Client: My target is a BrnT family toxin from Aphanothecaceae, possibly just one domain of it, and my binder is a nanobody.

Target: MQIGYDPQKNQKNIVERGLPFDNVIFLNWEQALIRIDDRKDYGEVRYNAFAIGEDGKAYSVTFTIRGDVVWIISFRRARDKERRLYEQRS

Starting nanobody: QVQLVESGGGLVQPGGRLRLSCAASGFYVPPWLWQWYRQSPGTERELVAAIIINSGEKDYGDSVKGRFTISRDNAKTTVYLEMNSLKPEDTATYYCSALWRIDFYWGRGTQVTVSS

Structure prediction before any mutation:
């Protein structure tokens, strides 16, 4: 299994957020809330995942699928409202 | 061992229907994304349909919209592709794919042939 991403976006995310895109592999994908991102016509199908990390913190990942590669578009801490929605889903 | 096993392929006349199944085994929880792909000789693999297992959100390739339906069973261990109004152009090997955590899993494929 492979993840891919724009190296410049990854480097910016490391500097600005301390979040290497590779670290998405440590998220709890089994319990993630995943939706199709249809806010715009991106020319490809995009997904948004909300997931809890090993540190107990909540994260948001935007990604697409290119072949059998998960292509990371963004990776950030989740906003408070996103966390509340996730916690209410069970 | 985690496994995806497709079934339901076969020979059918134009205008006919088939229902494909993809059964998962060995996963602790259901894969969150399931997809059907197809491939004819000499072509690239084409996305046919996708479903996010918990929400039921679906997406379809343009060539099959309105004719094919992806669905899941209540236990979320089997995903189906209902194929209606089949055309010779739908002839292909159909593959089930699932994304569990961030790893892709593939079945071995099932042949669908649409011919008179």
């Amino acid at each position: 299994m492979q993840i891919g991403y724009d190296p410049q976006k990854n480097q910016k995310n490391i500097v600005e957020r301390g979040l290497p895109f590779d670290n998405v592999i440590f998220l709890n994908w089994e319990q993630a809330l995943i939706r199709i991102d249809d806010r715009k016509d991106y020319g490809e199908v995009r997904y948004n995942a909300f997931a809890i990390g090993e540190d107990g913190k909540a994260y948001s990942v935007t990604f697409t699928i290119r072949g059998d590669v998960v292509w990371i578009i963004s990776f950030r801490r989740a906003r408070d409202k996103e966390r509340r929605l996730y916690e209410q889903r069970s | 061992q985690v496994q995806l096993v497709e079934s339901g392929g076969g020979l059918v006349q134009p205008g006919g229907r088939l229902r494909l199944s993809c059964a998962a085994s060995g996963f602790y929880v259901p894969p969150w994304l399931w997809q059907w792909y197809r491939q004819s000789p000499g072509t690239e693999r084409e996305l046919v349909a996708a479903i996010i297992i918990n929400s039921g959100e679906k997406d379809y390739g343009d060539s099959v919209k309105g004719r094919f339906t992806i669905s899941r069973d209540n236990a979320k261990t089997t995903v189906y592709l209902e194929m209606n109004s089949l055309k010779p152009e739908d002839t292909a090997t159909y593959y089930c794919s699932a994304l569990w955590r961030i790893d892709f899993y593939w079945g071995r494929g099932t042949q669908v042939t649409v011919s008179s």

Where do they meet?

Consultant: The site spans target strands bearing Ile34, Ile36, Tyr47, Phe63, Ile65 and Val70, plus helical Ile25 and loop residues Met1, Trp29, Glu30 and Asp68. All structures and binding effects here are computed, not measured. Numbering runs sequentially along each chain, without an antibody scheme. Each trial makes substitutions in the incumbent, the best nanobody so far.

Client: How does Ser55 to Trp with Phe104 to Ser compare with the start?

Consultant: It falls short in predicted affinity. In CDR3, Phe104 rests against target Ile65, Asp68, Val69 and Val70, while CDR2's Ser55 only grazes target Ile34. The variant has no reliable pose, so lost hydrophobic surface and added bulk are both just possible causes.

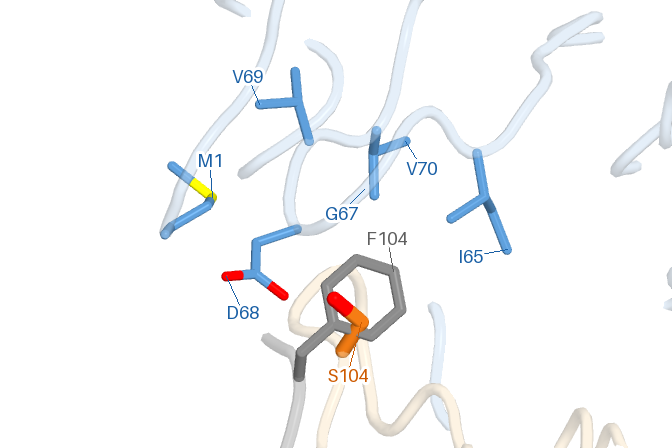
Phe104 to Ser near target Ile65, Asp68 and Val70, with the old side chain gray, the new one orange and target residues blue. Here and below, any dashes link polar atoms that lie close in one sampled model; only those that persist from model to model count as bonds in the text.

Client: Does Phe104 to Val alone hold the target more firmly?

Consultant: Yes, more firmly in the prediction, and it becomes the incumbent. Valine keeps target Ile65 and Asp68 but releases Val69 and Val70. Elsewhere some contacts lapse, while binder Gln35 gains a hydrogen bond to target Tyr47, binder Leu47 meets target Val45, and binder Leu99 trades target Val70 for Phe63. A smaller hydrophobic group may let the nanobody settle better.

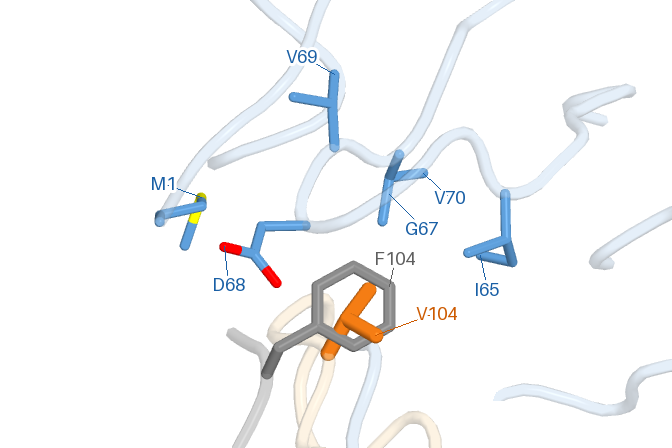
Phe104 to Val beside target Ile65, Asp68, Val69 and Val70.

Client: Is Ala50 to Tyr with Ile102 to Thr bad news for binding?

Consultant: Yes, predicted binding suffers badly. CDR3's Ile102 sits among target Met1, Ile3, Trp29 and Val70, and CDR2's Ala50 brushes target Tyr47. No dependable pose emerges. Threonine may be too polar for that greasy patch, or tyrosine too large for its spot.

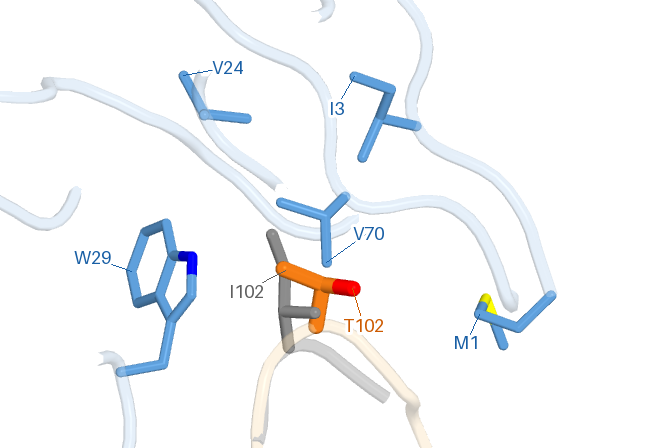
Ile102 to Thr among target Met1, Ile3, Trp29 and Val70.

Client: How does Asp59 to Thr with Arg101 to Asp compare?

Consultant: It closely matches the incumbent in predicted affinity and is not kept. Thr59 packs against target Ile36 and Val45, which aspartate only skims. Asp101 forfeits arginine's salt bridge with target Glu30 and hardly touches target Trp29. The effects may cancel, or both may be small.

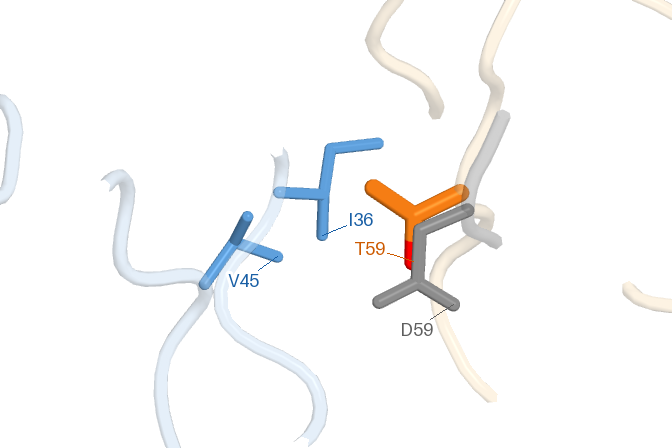
Asp59 to Thr beside target Ile36 and Val45.

Client: Does Ile52 to Tyr with Ile102 to Gly bind more firmly?

Consultant: No, far less firmly by prediction. CDR2's Ile52 lies against target Ile34, Ile36 and Tyr47, and the variant cannot be placed reliably. Tyrosine might crowd that surface, while glycine removes the side chain that fills the patch by target Trp29.

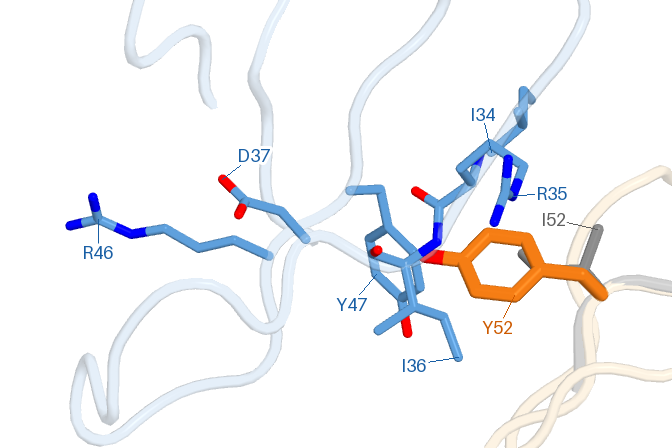
Ile52 to Tyr, laid onto the incumbent's pose, near target Ile34, Ile36 and Tyr47.

Client: Is Leu33 to Ile with Ile102 to Leu bad news?

Consultant: No, predicted binding rises, and both are carried forward. In CDR1, Ile33 keeps leucine's contact with target Tyr47 and adds Ile34 and Phe63. Leu102 exchanges target Ile3 for Ile25 while retaining Met1, Trp29 and Val70. Only the branching changes, suggesting a better fit of shape, though either substitution could be responsible.

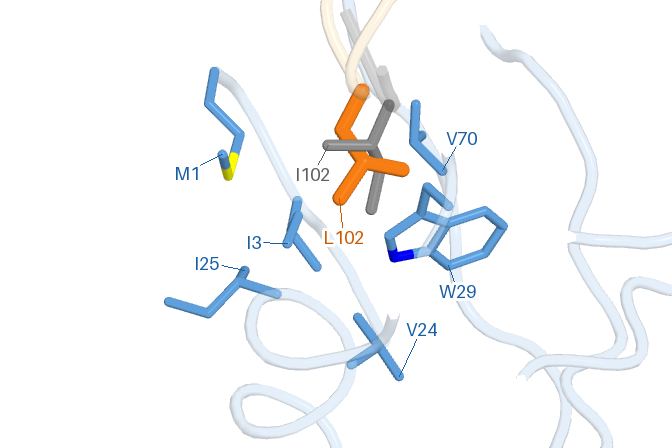
Ile102 to Leu among target Met1, Ile3, Ile25, Trp29 and Val70.

Client: Where does Ile52 to Phe with Val104 to His stand?

Consultant: Far short of the incumbent in predicted affinity, with no trustworthy pose. Rings replace the compact side chains facing target Ile34, Ile36 and Tyr47 on one side and Ile65 and Asp68 on the other. Phenylalanine's shape or histidine's polarity could be the difficulty.

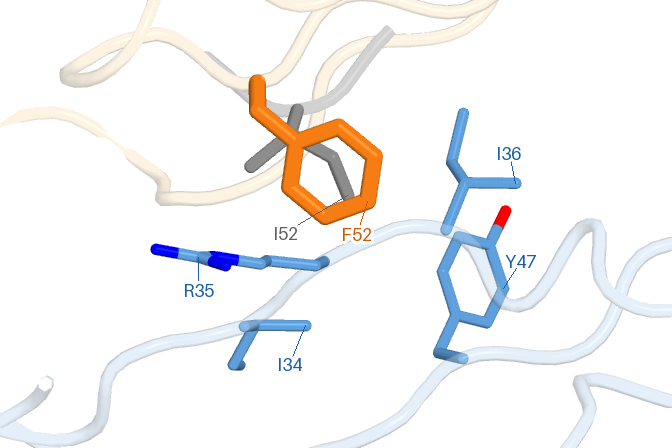
Ile52 to Phe near target Ile34, Ile36 and Tyr47.

Client: Does Leu99 to Ile with Arg101 to Met tighten the hold?

Consultant: No, the modelled hold is about as firm, so the incumbent stays. Ile99 keeps target Ile65 but loses Phe63. Met101 gives up the salt bridge to target Glu30 and leans on target Trp29. Again, the bridge seems dispensable, at least when other packing is gained.

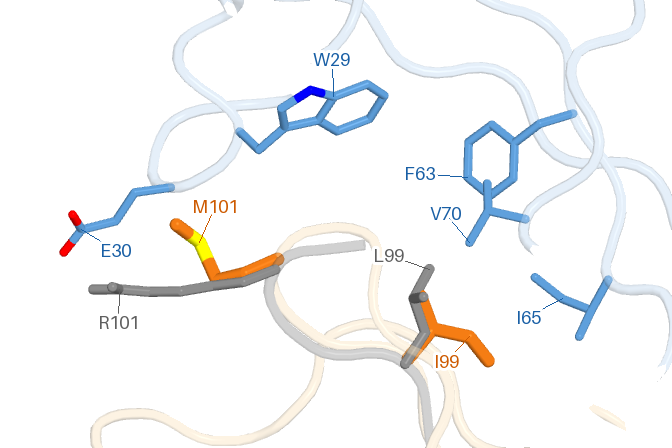
Leu99 to Ile and Arg101 to Met near target Trp29, Glu30, Phe63 and Ile65.

Client: Does Lys58 to Ala with Asp103 to Thr hurt?

Consultant: No, predicted binding improves, giving a new incumbent. Position 58 in CDR2 barely reaches target Ile36 either way. CDR3's Thr103 keeps aspartate's hydrogen bond to the backbone of target Met1 but no longer packs against that residue. These contacts don't explain the gain.

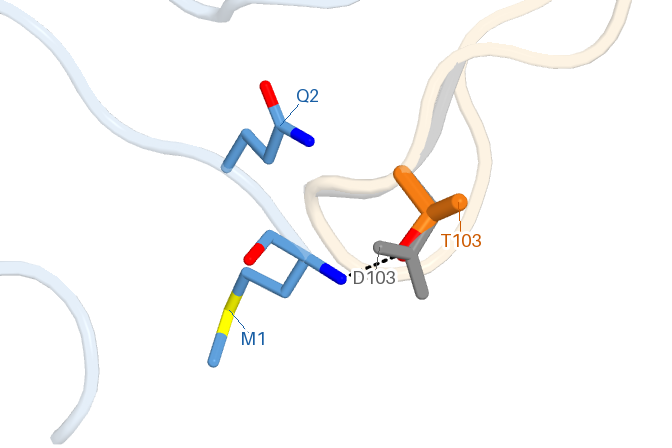
Asp103 to Thr beside target Met1 and Gln2.

Client: How does Ile52 to Val with Ala58 to Thr measure up?

Consultant: Its predicted affinity is level with the incumbent's, and neither is kept. Val52 covers target Ile34, Ile36 and Tyr47 as isoleucine does, and Thr58 stays marginal to target Ile36. A slightly shorter branched side chain apparently suffices at 52.

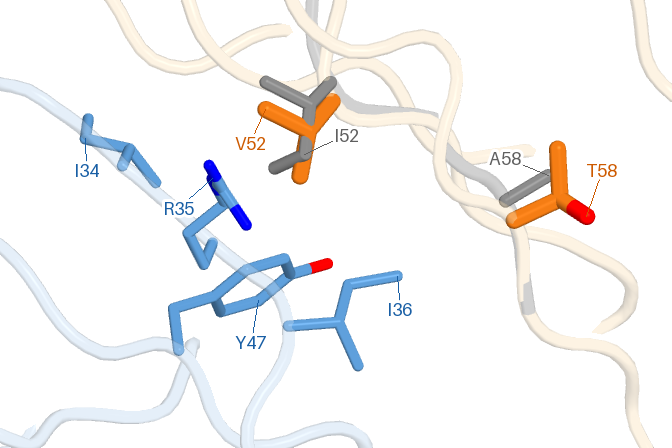
Ile52 to Val and Ala58 to Thr near target Ile34, Ile36 and Tyr47.

Client: Is the hold firmer with Asp59 to Gly and Leu102 to Asn?

Consultant: No, it is predicted to be much weaker. Asn102 retains target Met1 but loses Ile25 and Trp29, and Gly59 loses its packing on target Ile36 and Val45. Despite new contacts elsewhere, the bond from binder Gln35 to target Tyr47 also goes. Asparagine resembles leucine in size, so its polarity is a likely culprit, although glycine may contribute.

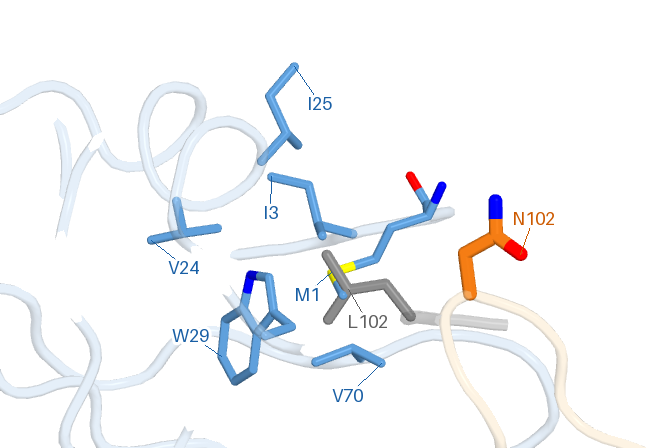
Leu102 to Asn among target Met1, Ile25 and Trp29.

Client: Is Ile52 to Arg with Leu99 to Val bad news?

Consultant: Yes, predicted binding drops sharply, and the pose is unresolved. Arginine brings a long, charged side chain to the hydrophobic surface of target Ile34, Ile36 and Tyr47. Valine may also be too short to replace leucine against target Phe63 and Ile65.

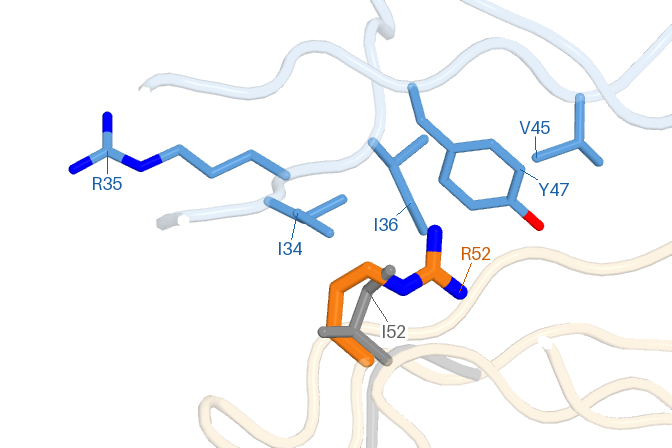
Ile52 to Arg near target Ile34, Ile36 and Tyr47.

Client: How does Val29 to Ser with Trp32 to Ser compare?

Consultant: It outperforms the incumbent in the prediction and takes its place. In CDR1, Ser29 hydrogen bonds to target Glu30, which valine hardly touches. Ser32 gives up tryptophan's packing on target Trp29 and Ile34. Binder Ile33 now reaches target Ile65, and Leu102 reaches target Val24 and Val70. Binder Thr103 loses its hydrogen bond, but binder Asp62 is no longer close to the like-charged target Asp41. The new bond, a closer seating without the bulky ring, or both may help.

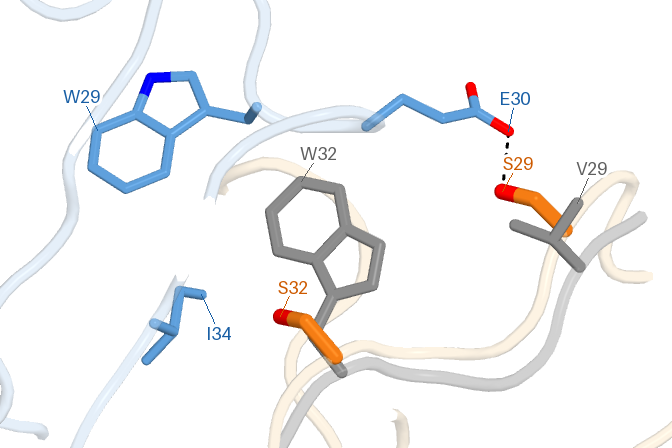
Val29 to Ser and Trp32 to Ser near target Trp29, Glu30 and Ile34.

Client: Does Gln35 to Tyr with Leu102 to Val bind more firmly?

Consultant: No, far less firmly in the model. In CDR1, Tyr35 packs against target Tyr47 and Ile65 but loses glutamine's hydrogen bond to Tyr47. Val102 keeps target Met1 and Trp29 while losing Val24, Ile25 and Val70. Being hydrophobic may not be enough at 102 without the reach, though the substitution at 35 could also be costly.

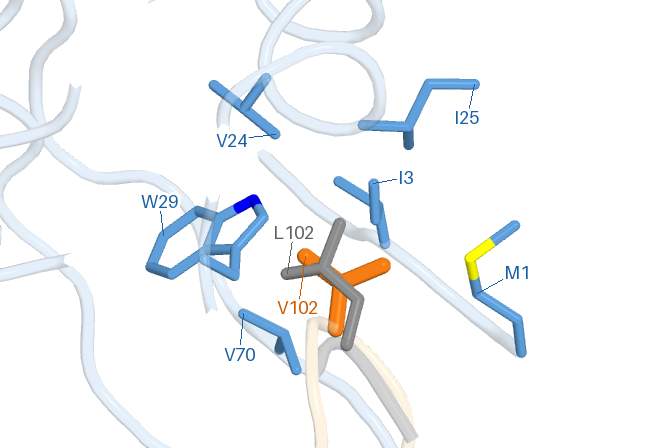
Leu102 to Val among target Met1, Val24, Ile25, Trp29 and Val70.

Client: Does Ile33 to Tyr with Ile52 to Trp do harm?

Consultant: Yes, a great deal to predicted binding. Both isoleucines touch target Ile34 and Tyr47, with Ile33 also meeting target Phe63 and Ile65. Large rings may not fit side by side there, but without a credible pose that remains an inference.

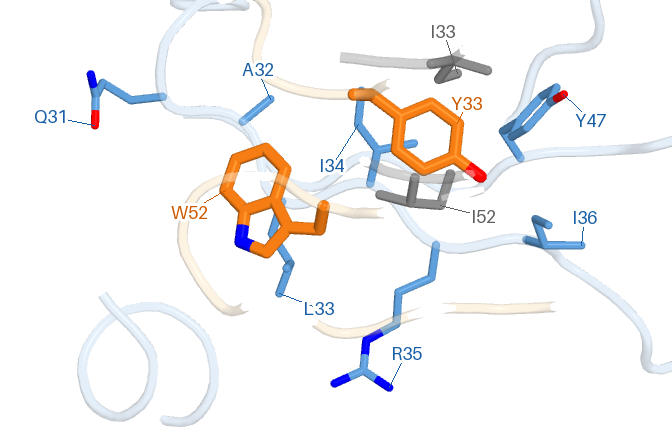
Ile33 to Tyr and Ile52 to Trp near target Ile34, Ile36 and Tyr47.

Client: How does Arg101 to Thr with Val104 to Ser fare?

Consultant: It falls short in predicted affinity. Thr101 loses the salt bridge to target Glu30, and Ser104 only brushes target Ile65 and Asp68, where valine packs. Binder Leu99 and Leu102 also slip from target Phe63 and Val24, respectively. Since earlier variants tolerate losing the bridge, I suspect serine more.

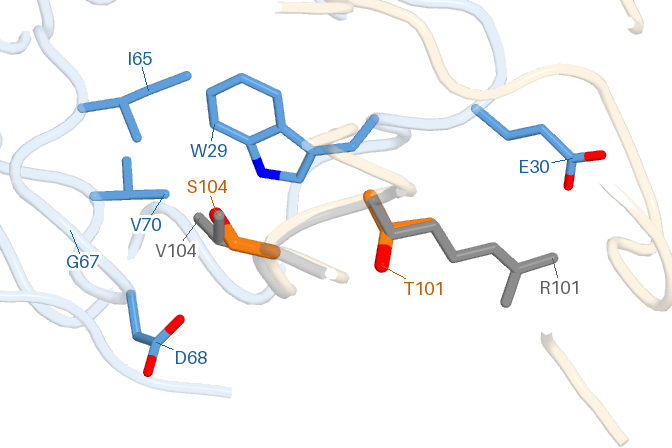
Arg101 to Thr and Val104 to Ser near target Trp29, Glu30, Ile65 and Asp68.

Client: Does Ile52 to Trp with Leu102 to Met strengthen the hold?

Consultant: No, the predicted hold is far weaker, with no convincing pose. Methionine could plausibly suit leucine's hydrophobic patch around target Ile25 and Trp29, but it can't be judged separately. Tryptophan facing target Ile34, Ile36 and Tyr47 is the recurring suspect.

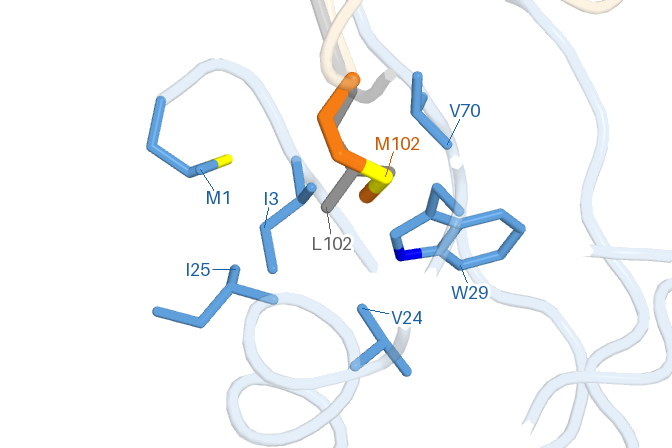
Leu102 to Met among target Met1, Ile25, Trp29 and Val70.

Client: Is Glu57 to Gly with Leu102 to Arg bad news?

Consultant: Yes, predicted binding suffers severely. In CDR2, Gly57 loses glutamate's packing on target Ile36 and the hydrogen bond to its backbone. Arg102 keeps only target Met1 and Trp29, probably because a charge suits the rest of that patch poorly. Binder Asp62 also nears target Asp41 again. Any of these could contribute.

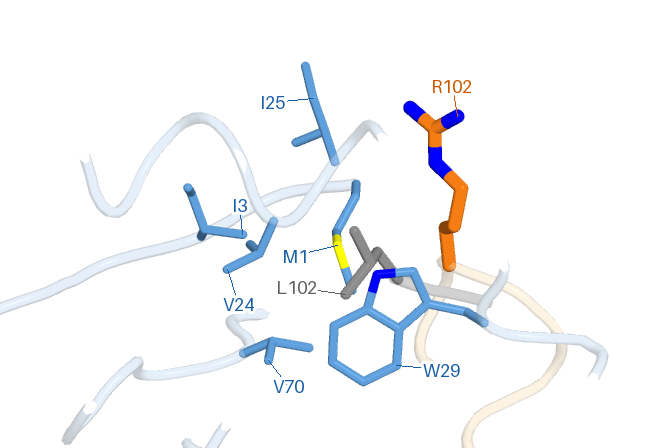
Leu102 to Arg among target Met1, Val24, Ile25, Trp29 and Val70.

Client: How does Ser32 to Gly compare?

Consultant: It closely matches the incumbent in predicted affinity and is not adopted. Serine barely meets target Ile34, and glycine makes no lasting contact. Binder Ser29 also loses its packing on target Glu30. The serine side chain at 32 seems to add little.

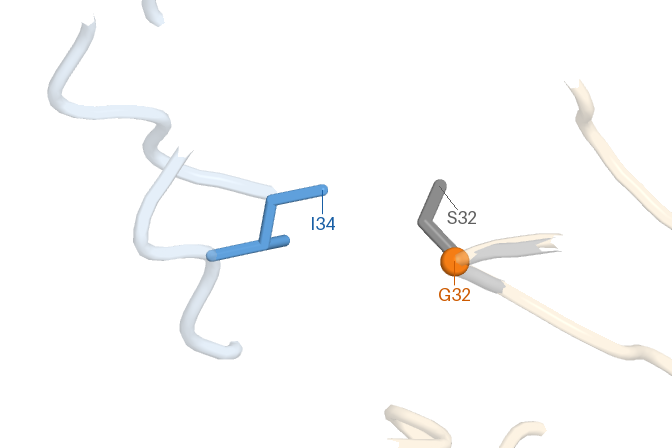
Ser32 to Gly beside target Ile34.

Client: Which design is best overall?

Consultant: The one carrying Val29 to Ser, Trp32 to Ser, Leu33 to Ile, Lys58 to Ala, Ile102 to Leu, Asp103 to Thr and Phe104 to Val. It is predicted to bind far better than the start, with a confidently modelled interface.

Its sequence: QVQLVESGGGLVQPGGRLRLSCAASGFYSPPSIWQWYRQSPGTERELVAAIIINSGEADYGDSVKGRFTISRDNAKTTVYLEMNSLKPEDTATYYCSALWRLTVYWGRGTQVTVSS

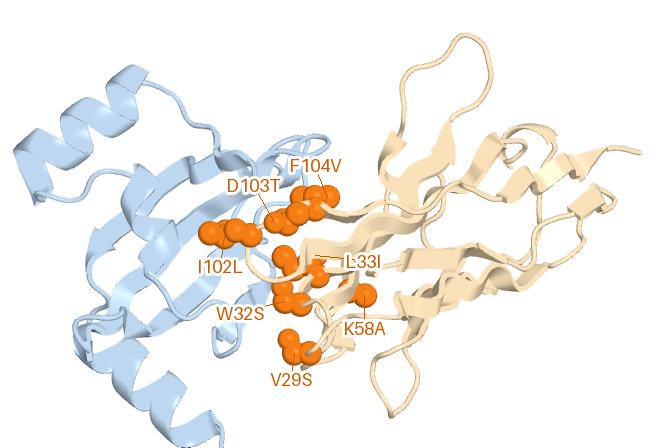
The whole final complex, with the target pale blue, the binder pale orange and side chains that differ from the start as orange spheres.

Client: So what does this target want from a binder?

Consultant: The predictions favor aliphatic side chains of well-matched size. Binder Leu102 fills the patch of target Met1, Val24, Ile25, Trp29 and Val70. Ile33 and either isoleucine or valine at 52 cover the strands around target Ile34 and Tyr47. Leu99 meets target Phe63 and Ile65, and valine at 104 outdoes phenylalanine beside target Ile65 and Asp68.

Hydrogen bonds complete the modelled interface: binder Ser29 to target Glu30, Gln35 to target Tyr47, Glu57 to the target's Ile36 backbone, and framework Trp106 to target Asp68. Position 32 can be small, and 58 and 101 appear tolerant.

The predictions discourage rings or charge at 52, shorter or polar side chains at 102, and polar ones at 104. Those warnings all come from paired substitutions, so they rest on recurring patterns, with no single substitution isolated as the cause.